# Redesigning a minibinder for a Klebsiella pneumoniae glycosyltransferase

The surface covered by this minibinder, on a glycosyltransferase from Klebsiella pneumoniae, consists of a helical patch bearing aromatic, aliphatic and basic side chains, beside a strand that runs into a loop. The binder lays two helices against this surface and pairs a strand of its own with the target's.

Target sequence: MKNEIIILTRSLPMHNIGGMEVVCWDLCCALANKGYQITVLTTVLPEGARYDNIHGHLKVVPISNTIAGKYNKAWWVGTAEYLRSNMGKNIHAVISISAAGFSCLKYKNNFKNTKFIRQAHGTSYYEFF

Starting binder: MEEILSKMSKEELEKFLKEIVEKALKKGADDDTLEKVMKLIAELERLYNEVHGTHETFTLIFN

Predicted complex (target, then binder):
């Protein structure tokens, strides 16, 4: 049984916003290349966005009704709903890039043997716009 | 607050921040409250790096 890792981030290089999205993307690709099944929850993507799915080990799931690169009500509701709909699956880890996965933390006790991880870079401009 | 942060290690800050998040979760924080907690955490991490002259990344692990 393959272990899934869910990664939450408000932006990826495909959003074309700039900044530190490449670091997150490199993590996703590295984990996919190690054989994990990587699901990346992110905000709405530009039309026609494409990415290397690492032979089917990596998928990007944009959350409906979000605003590219931003947290809104739909983001918090949609990411929590995604995690809740995956209860009972063998999820190895839920990784929140900065604040992206905080609404999912409410369900951490419902997931057997799942690590909930939050990672951030502690920069003033990135953390506050 | 800068004096307090200047005397902390990265690991001490991470433990403190995890405790803030855990307390909010135990109190049943809603999404609006958690967002405010995340902004507080990010500000403390930014200030830590500013005071120490570093570019540390911060990792919180919840079991």
């Amino acid at each position: 049984m393959k272990n899934e890792i869910i990664i939450l981030t408000r932006s990826l290089p495909m959003h074309n916003i700039g900044g530190m999205e490449v670091v997150c993307w490199d993590l996703c690709c590295a984990l996919a290349n190690k054989g994990y099944q990587i699901t990346v929850l992110t905000t709405v993507l530009p039309e026609g966005a494409r990415y290397d799915n690492i032979h089917g080990h990596l998928k990007v799931v944009p959350i409906s009704n979000t605003i590219a690169g931003k947290y809104n009500k739909a983001w918090w509701v949609g990411t929590a709903e995604y995690l809740r709909s995956n209860m009972g699956k063998n999820i190895h880890a839920v990784i929140s890039i900065s604040a992206a996965g905080f609404s999912c933390l409410k369900y951490k006790n419902n997931f057997k043997n799942t690590k909930f991880i939050r990672q951030a870079h502690g920069t003033s401009y990135y953390e506050f716009f | 607050m800068e004096e307090i942060l200047s005397k902390m290690s990265k690991e001490e800050l991470e433990k403190f921040l995890k405790e803030i998040v855990e307390k909010a979760l135990k109190k049943g924080a809603d999404d609006d409250t958690l967002e405010k907690v995340m902004k507080l955490i990010a500000e403390l991490e930014r200030l830590y790096n500013e005071v120490h002259g570093t570019h540390e990344t911060f990792t919180l692990i919840f079991n």

All structures and binding effects described here are computed predictions rather than measurements. Each trial makes its swaps in the current lead, the best binder so far, which is initially the starting design.

## Trial 1: I41→F

The swap I41→F, in binder helix 3, is expected to reduce affinity. Both side chains rest against target F102, but with phenylalanine present, binder M38 loses its contact with that ring, and packing against target W76 and H121 also lessens. The larger side chain may disturb its neighbours without adding a partner.

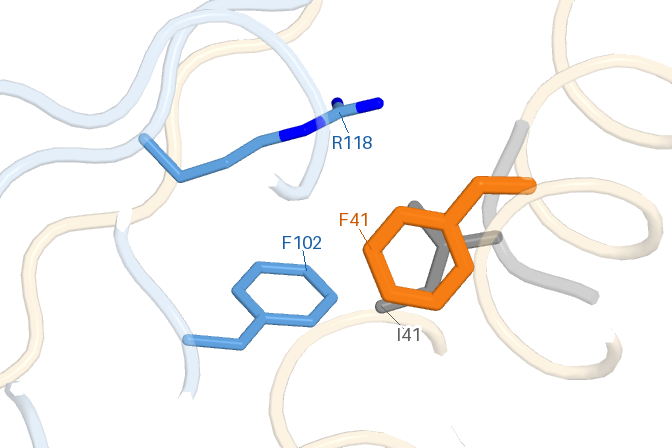
Binder I41→F beside target F102 and R118, with the old side chain gray, the new one orange and target residues blue. The close-ups each come from a single predicted structure, whose polar contacts are dashed; the discussion ignores those that don't recur across predictions.

## Trial 2: D31→V

With D31→V in helix 3, the design underperforms in silico. Aspartate touches target W76 and forms a salt bridge with target K106. Valine keeps only the W76 contact, and the binder shifts, suggesting that hydrophobic packing cannot replace the charge pair.

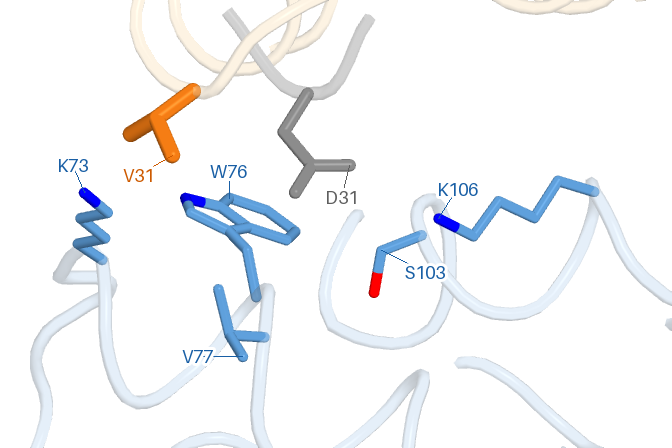
Binder D31→V with target W76, S103 and K106.

## Trial 3: F62→Y

Adding a hydroxyl through F62→Y, in the binder's strand, lowers predicted affinity. Tyrosine retains the contacts with target L105, K108 and F116, including the backbone hydrogen bond to F116. However, the binder moves and its D31 loses the salt bridge to target K106, so the cost may arise elsewhere in the interface.

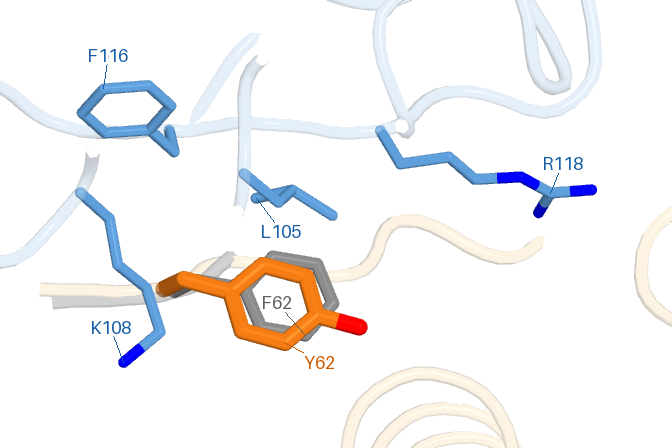
Binder F62→Y among target L105, K108 and F116.

## Trial 4: T59→I

The strand swap T59→I leaves predicted affinity about the same. Threonine only grazes the target strand around I117 and R118, as does isoleucine. New hydrogen bonds from binder T57 and N63 bring no clear benefit, and the swap is not kept.

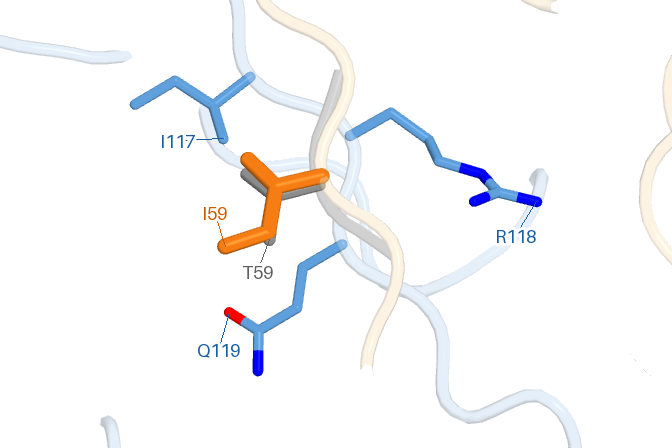
Binder T59→I alongside target I117, R118 and Q119.

## Trial 5: L25→F

In helix 2, L25→F underperforms the current lead in silico. Leucine lies against target L105 and K106, whereas phenylalanine meets L105 and F102. Binder D31 loses its salt bridge and binder M38 its contact with target F102, so the ring appears to displace useful interactions.

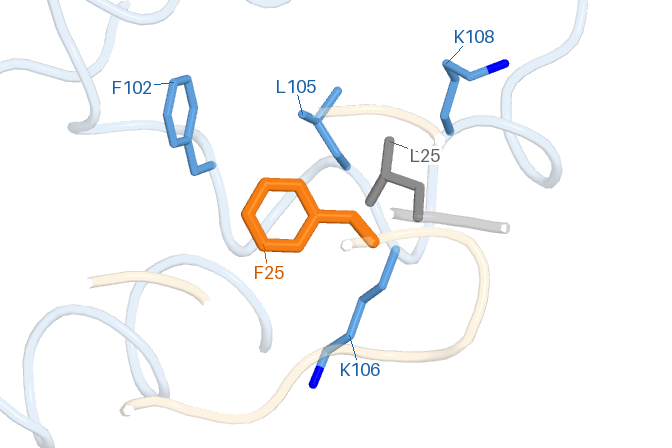
Binder L25→F near target F102, L105 and K106.

## Trial 6: M38→E

The swap M38→E, in helix 3, is expected to enhance affinity. Methionine packs against target W76, A99 and F102. Glutamate keeps the latter two contacts, hydrogen-bonds to target S98 and forms a salt bridge with target R118. This partly hydrophobic site thus offers polar partners that methionine cannot use, which probably explains the gain.

The binder shifts, giving up the backbone hydrogen bond between its F58 and target A120. This variant becomes the current lead, carrying E38 forward.

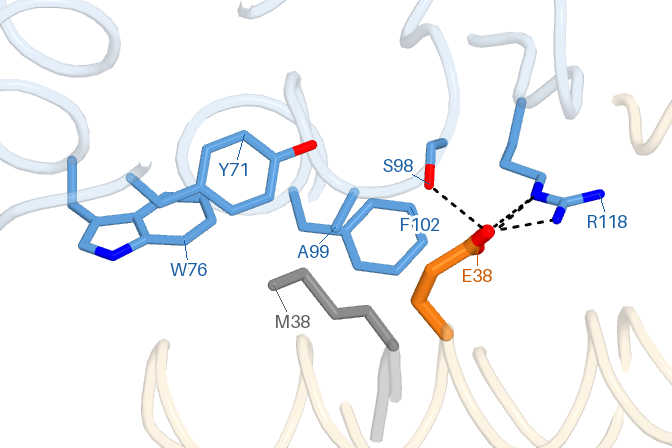
Binder M38→E with target S98, A99, F102 and R118.

## Trial 7: L34→A and T57→H

Combining L34→A in helix 3 with T57→H in the following loop sharply reduces predicted affinity. In the current lead, L34 touches target F102 and T57 touches target T123. The variant cannot be placed reliably on the target, so its contacts are unknown and neither swap can be singled out.

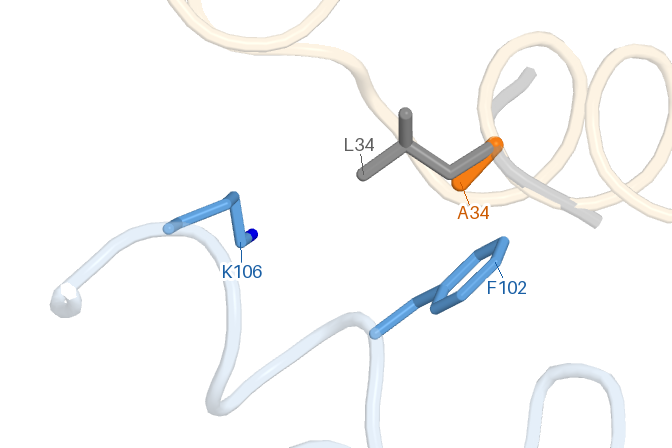
Binder L34→A near target F102 and K106, with the variant laid onto the earlier design's pose.

## Trial 8: D31→L and E38→Y

Together, the helix 3 swaps D31→L and E38→Y underperform by a wide margin in silico. Leucine packs against target K73 and W76, and tyrosine against target Y71 and A99, but the salt bridges to target K106 and R118 are gone. Removing both acids from a basic surface is a likely cause, though their shares cannot be separated.

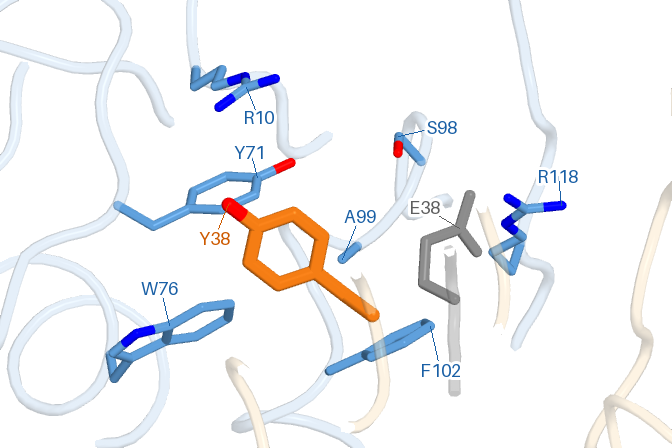
Binder E38→Y among target Y71, A99 and R118.

## Trial 9: I61→T

Predicted affinity falls with the strand swap I61→T. In the current lead's pose, isoleucine sits against target Y125 and F128. The smaller, more polar threonine leaves those rings and merely brushes target F116 and I117, pointing to lost hydrophobic packing.

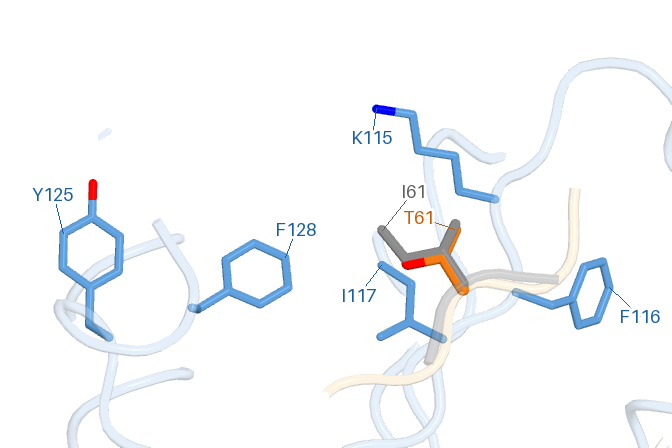
Binder I61→T with target F116, I117, Y125 and F128.

## Trial 10: E38→W

The E38→W variant underperforms in silico. Tryptophan preserves a hydrogen bond to target S98 and contacts target R10, Y71 and A99, but cannot form the salt bridge with target R118. Bulk and a hydrogen bond seem insufficient to replace the charge.

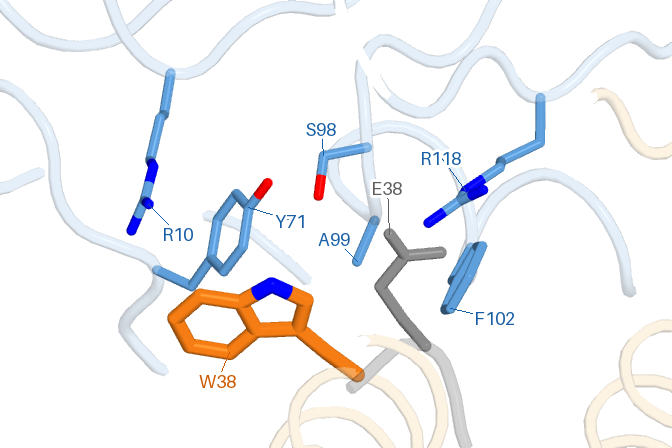
Binder E38→W among target R10, Y71, S98 and R118.

## Trial 11: N49→R and E50→R

With N49→R and E50→R, late in helix 3, the design outperforms the current lead in silico. Neither original residue has a persistent target contact in that lead. R49 now reaches the target, donating a hydrogen bond to the backbone of A120 and lying against G122, while R50 stays unengaged. Binder V21 also gains contact with target F102, and binder D31 a hydrogen bond to target S103.

The long side chain of R49 offers a plausible explanation, but neither swap is tested alone. Both join E38 in the new current lead.

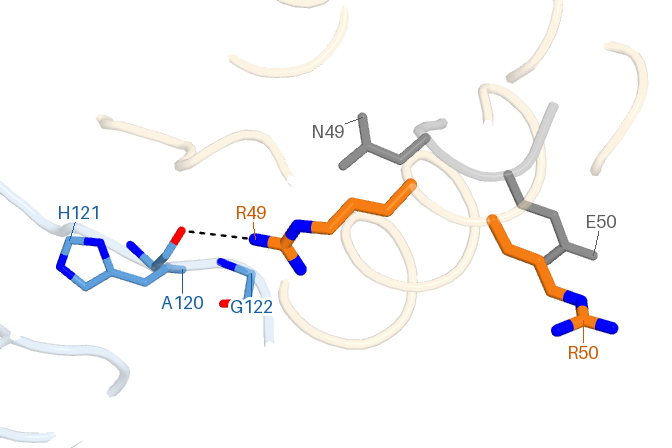
Binder N49→R and E50→R with target A120, H121 and G122.

## Trial 12: E45→Q and F62→L

Pairing E45→Q in helix 3 with F62→L in the strand is expected to reduce affinity greatly. Glutamine removes the charge that pairs with target R118, and leucine removes the ring lodged against target L105, K108 and F116. No dependable model of the complex emerges, and either change or both could be responsible.

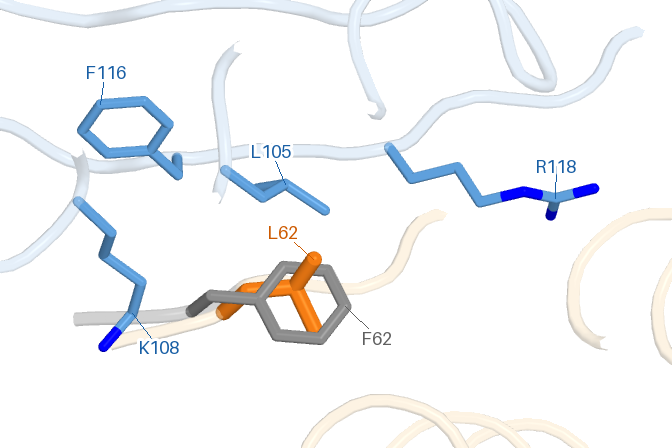
Binder F62→L with target L105, K108 and F116.

## Trial 13: E38→T

On its own, E38→T causes a large drop in predicted affinity. Threonine touches target Y71 and A99 but loses glutamate's contacts with S98, F102 and R118. Binder D31 also loses its bonds to target S103 and K106. The glutamate's salt bridge may therefore help position the rest of helix 3.

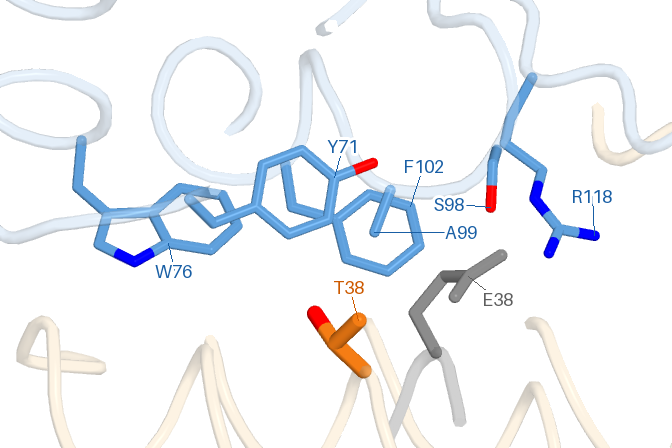
Binder E38→T near target Y71, A99, F102 and R118.

## Trial 14: E38→M and T57→N

The reversion E38→M, made with the loop swap T57→N, underperforms heavily in silico. Methionine contacts target Y71, A99 and F102 without a salt bridge to R118. Asparagine trades threonine's hydrogen bond to target H121 for one to the backbone of target G122. The result fits a preference for an acid at binder position 38, although the loop swap may contribute.

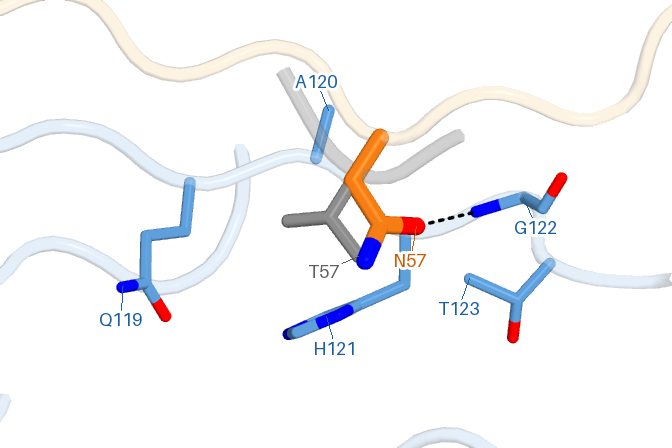
Binder T57→N beside target Q119, H121 and G122.

## Trial 15: F62→M

The strand swap F62→M is expected to reduce affinity substantially. Methionine keeps the backbone hydrogen bond and the packing against target L105 and F116, but misses K108. Binder V21, L25 and D31 each lose a contact too. A flexible chain probably fills this site less well than a rigid phenyl ring.

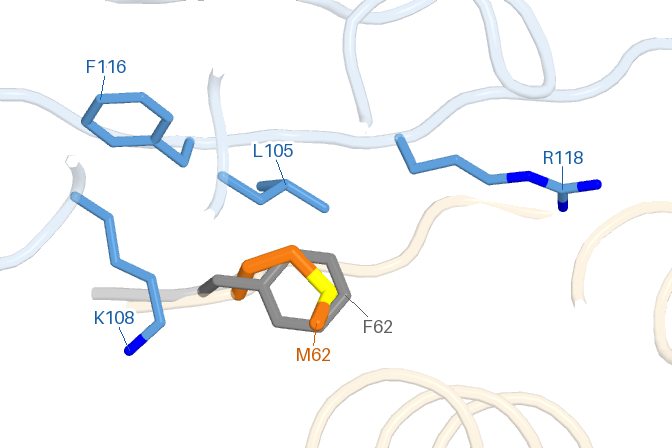
Binder F62→M among target L105, K108 and F116.

## Trial 16: L60→M and I61→N

A design with the adjacent strand swaps L60→M and I61→N underperforms in silico. Methionine keeps leucine's packing and backbone hydrogen bond with target R118, and position 61 only skims target F116 and I117 before and after. These local contacts do not explain the result, though binder L25 and L34 lose contact with target K106.

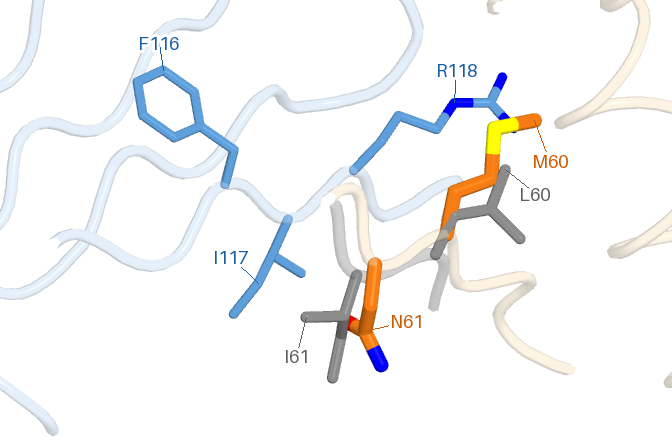
Binder L60→M and I61→N along target F116, I117 and R118.

## The final design: M38→E, N49→R and E50→R

The best design is the lead from trial 11, which far outperforms the starting binder in silico and has a confidently modelled interface.

Final binder: MEEILSKMSKEELEKFLKEIVEKALKKGADDDTLEKVEKLIAELERLYRRVHGTHETFTLIFN

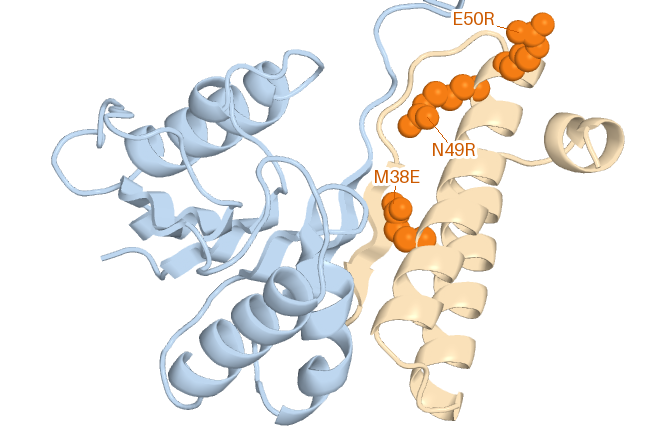
The final complex, with the target pale blue, the binder pale orange and the side chains that differ from the start as orange spheres.

## What this target wants from a binder

The predictions favor acidic side chains along helix 3, facing the target's basic residues. The clearest case is binder E38, which pairs with target R118 while packing against S98, A99 and F102. Binder D31 pairs with target K106, and binder E45 also engages R118, although its contribution is not isolated. Arginines at binder positions 49 and 50 are favored as a pair, with only R49 holding a steady contact.

Around these charges, the models favor hydrophobic side chains of the right size. Binder F62 fits against target L105, K108 and F116, while binder V21, L25 and L34 cover the patch formed by target F102, L105 and K106. Backbone hydrogen bonds from binder F58, L60 and F62 join the two strands, and position 59 tolerates either threonine or isoleucine.

The predictions argue against neutral replacements at binder positions 31 and 38, phenylalanine at 25 or 41, polar residues at 61, and even tyrosine or methionine at 62. On this surface, new packing is not expected to make up for a lost salt bridge.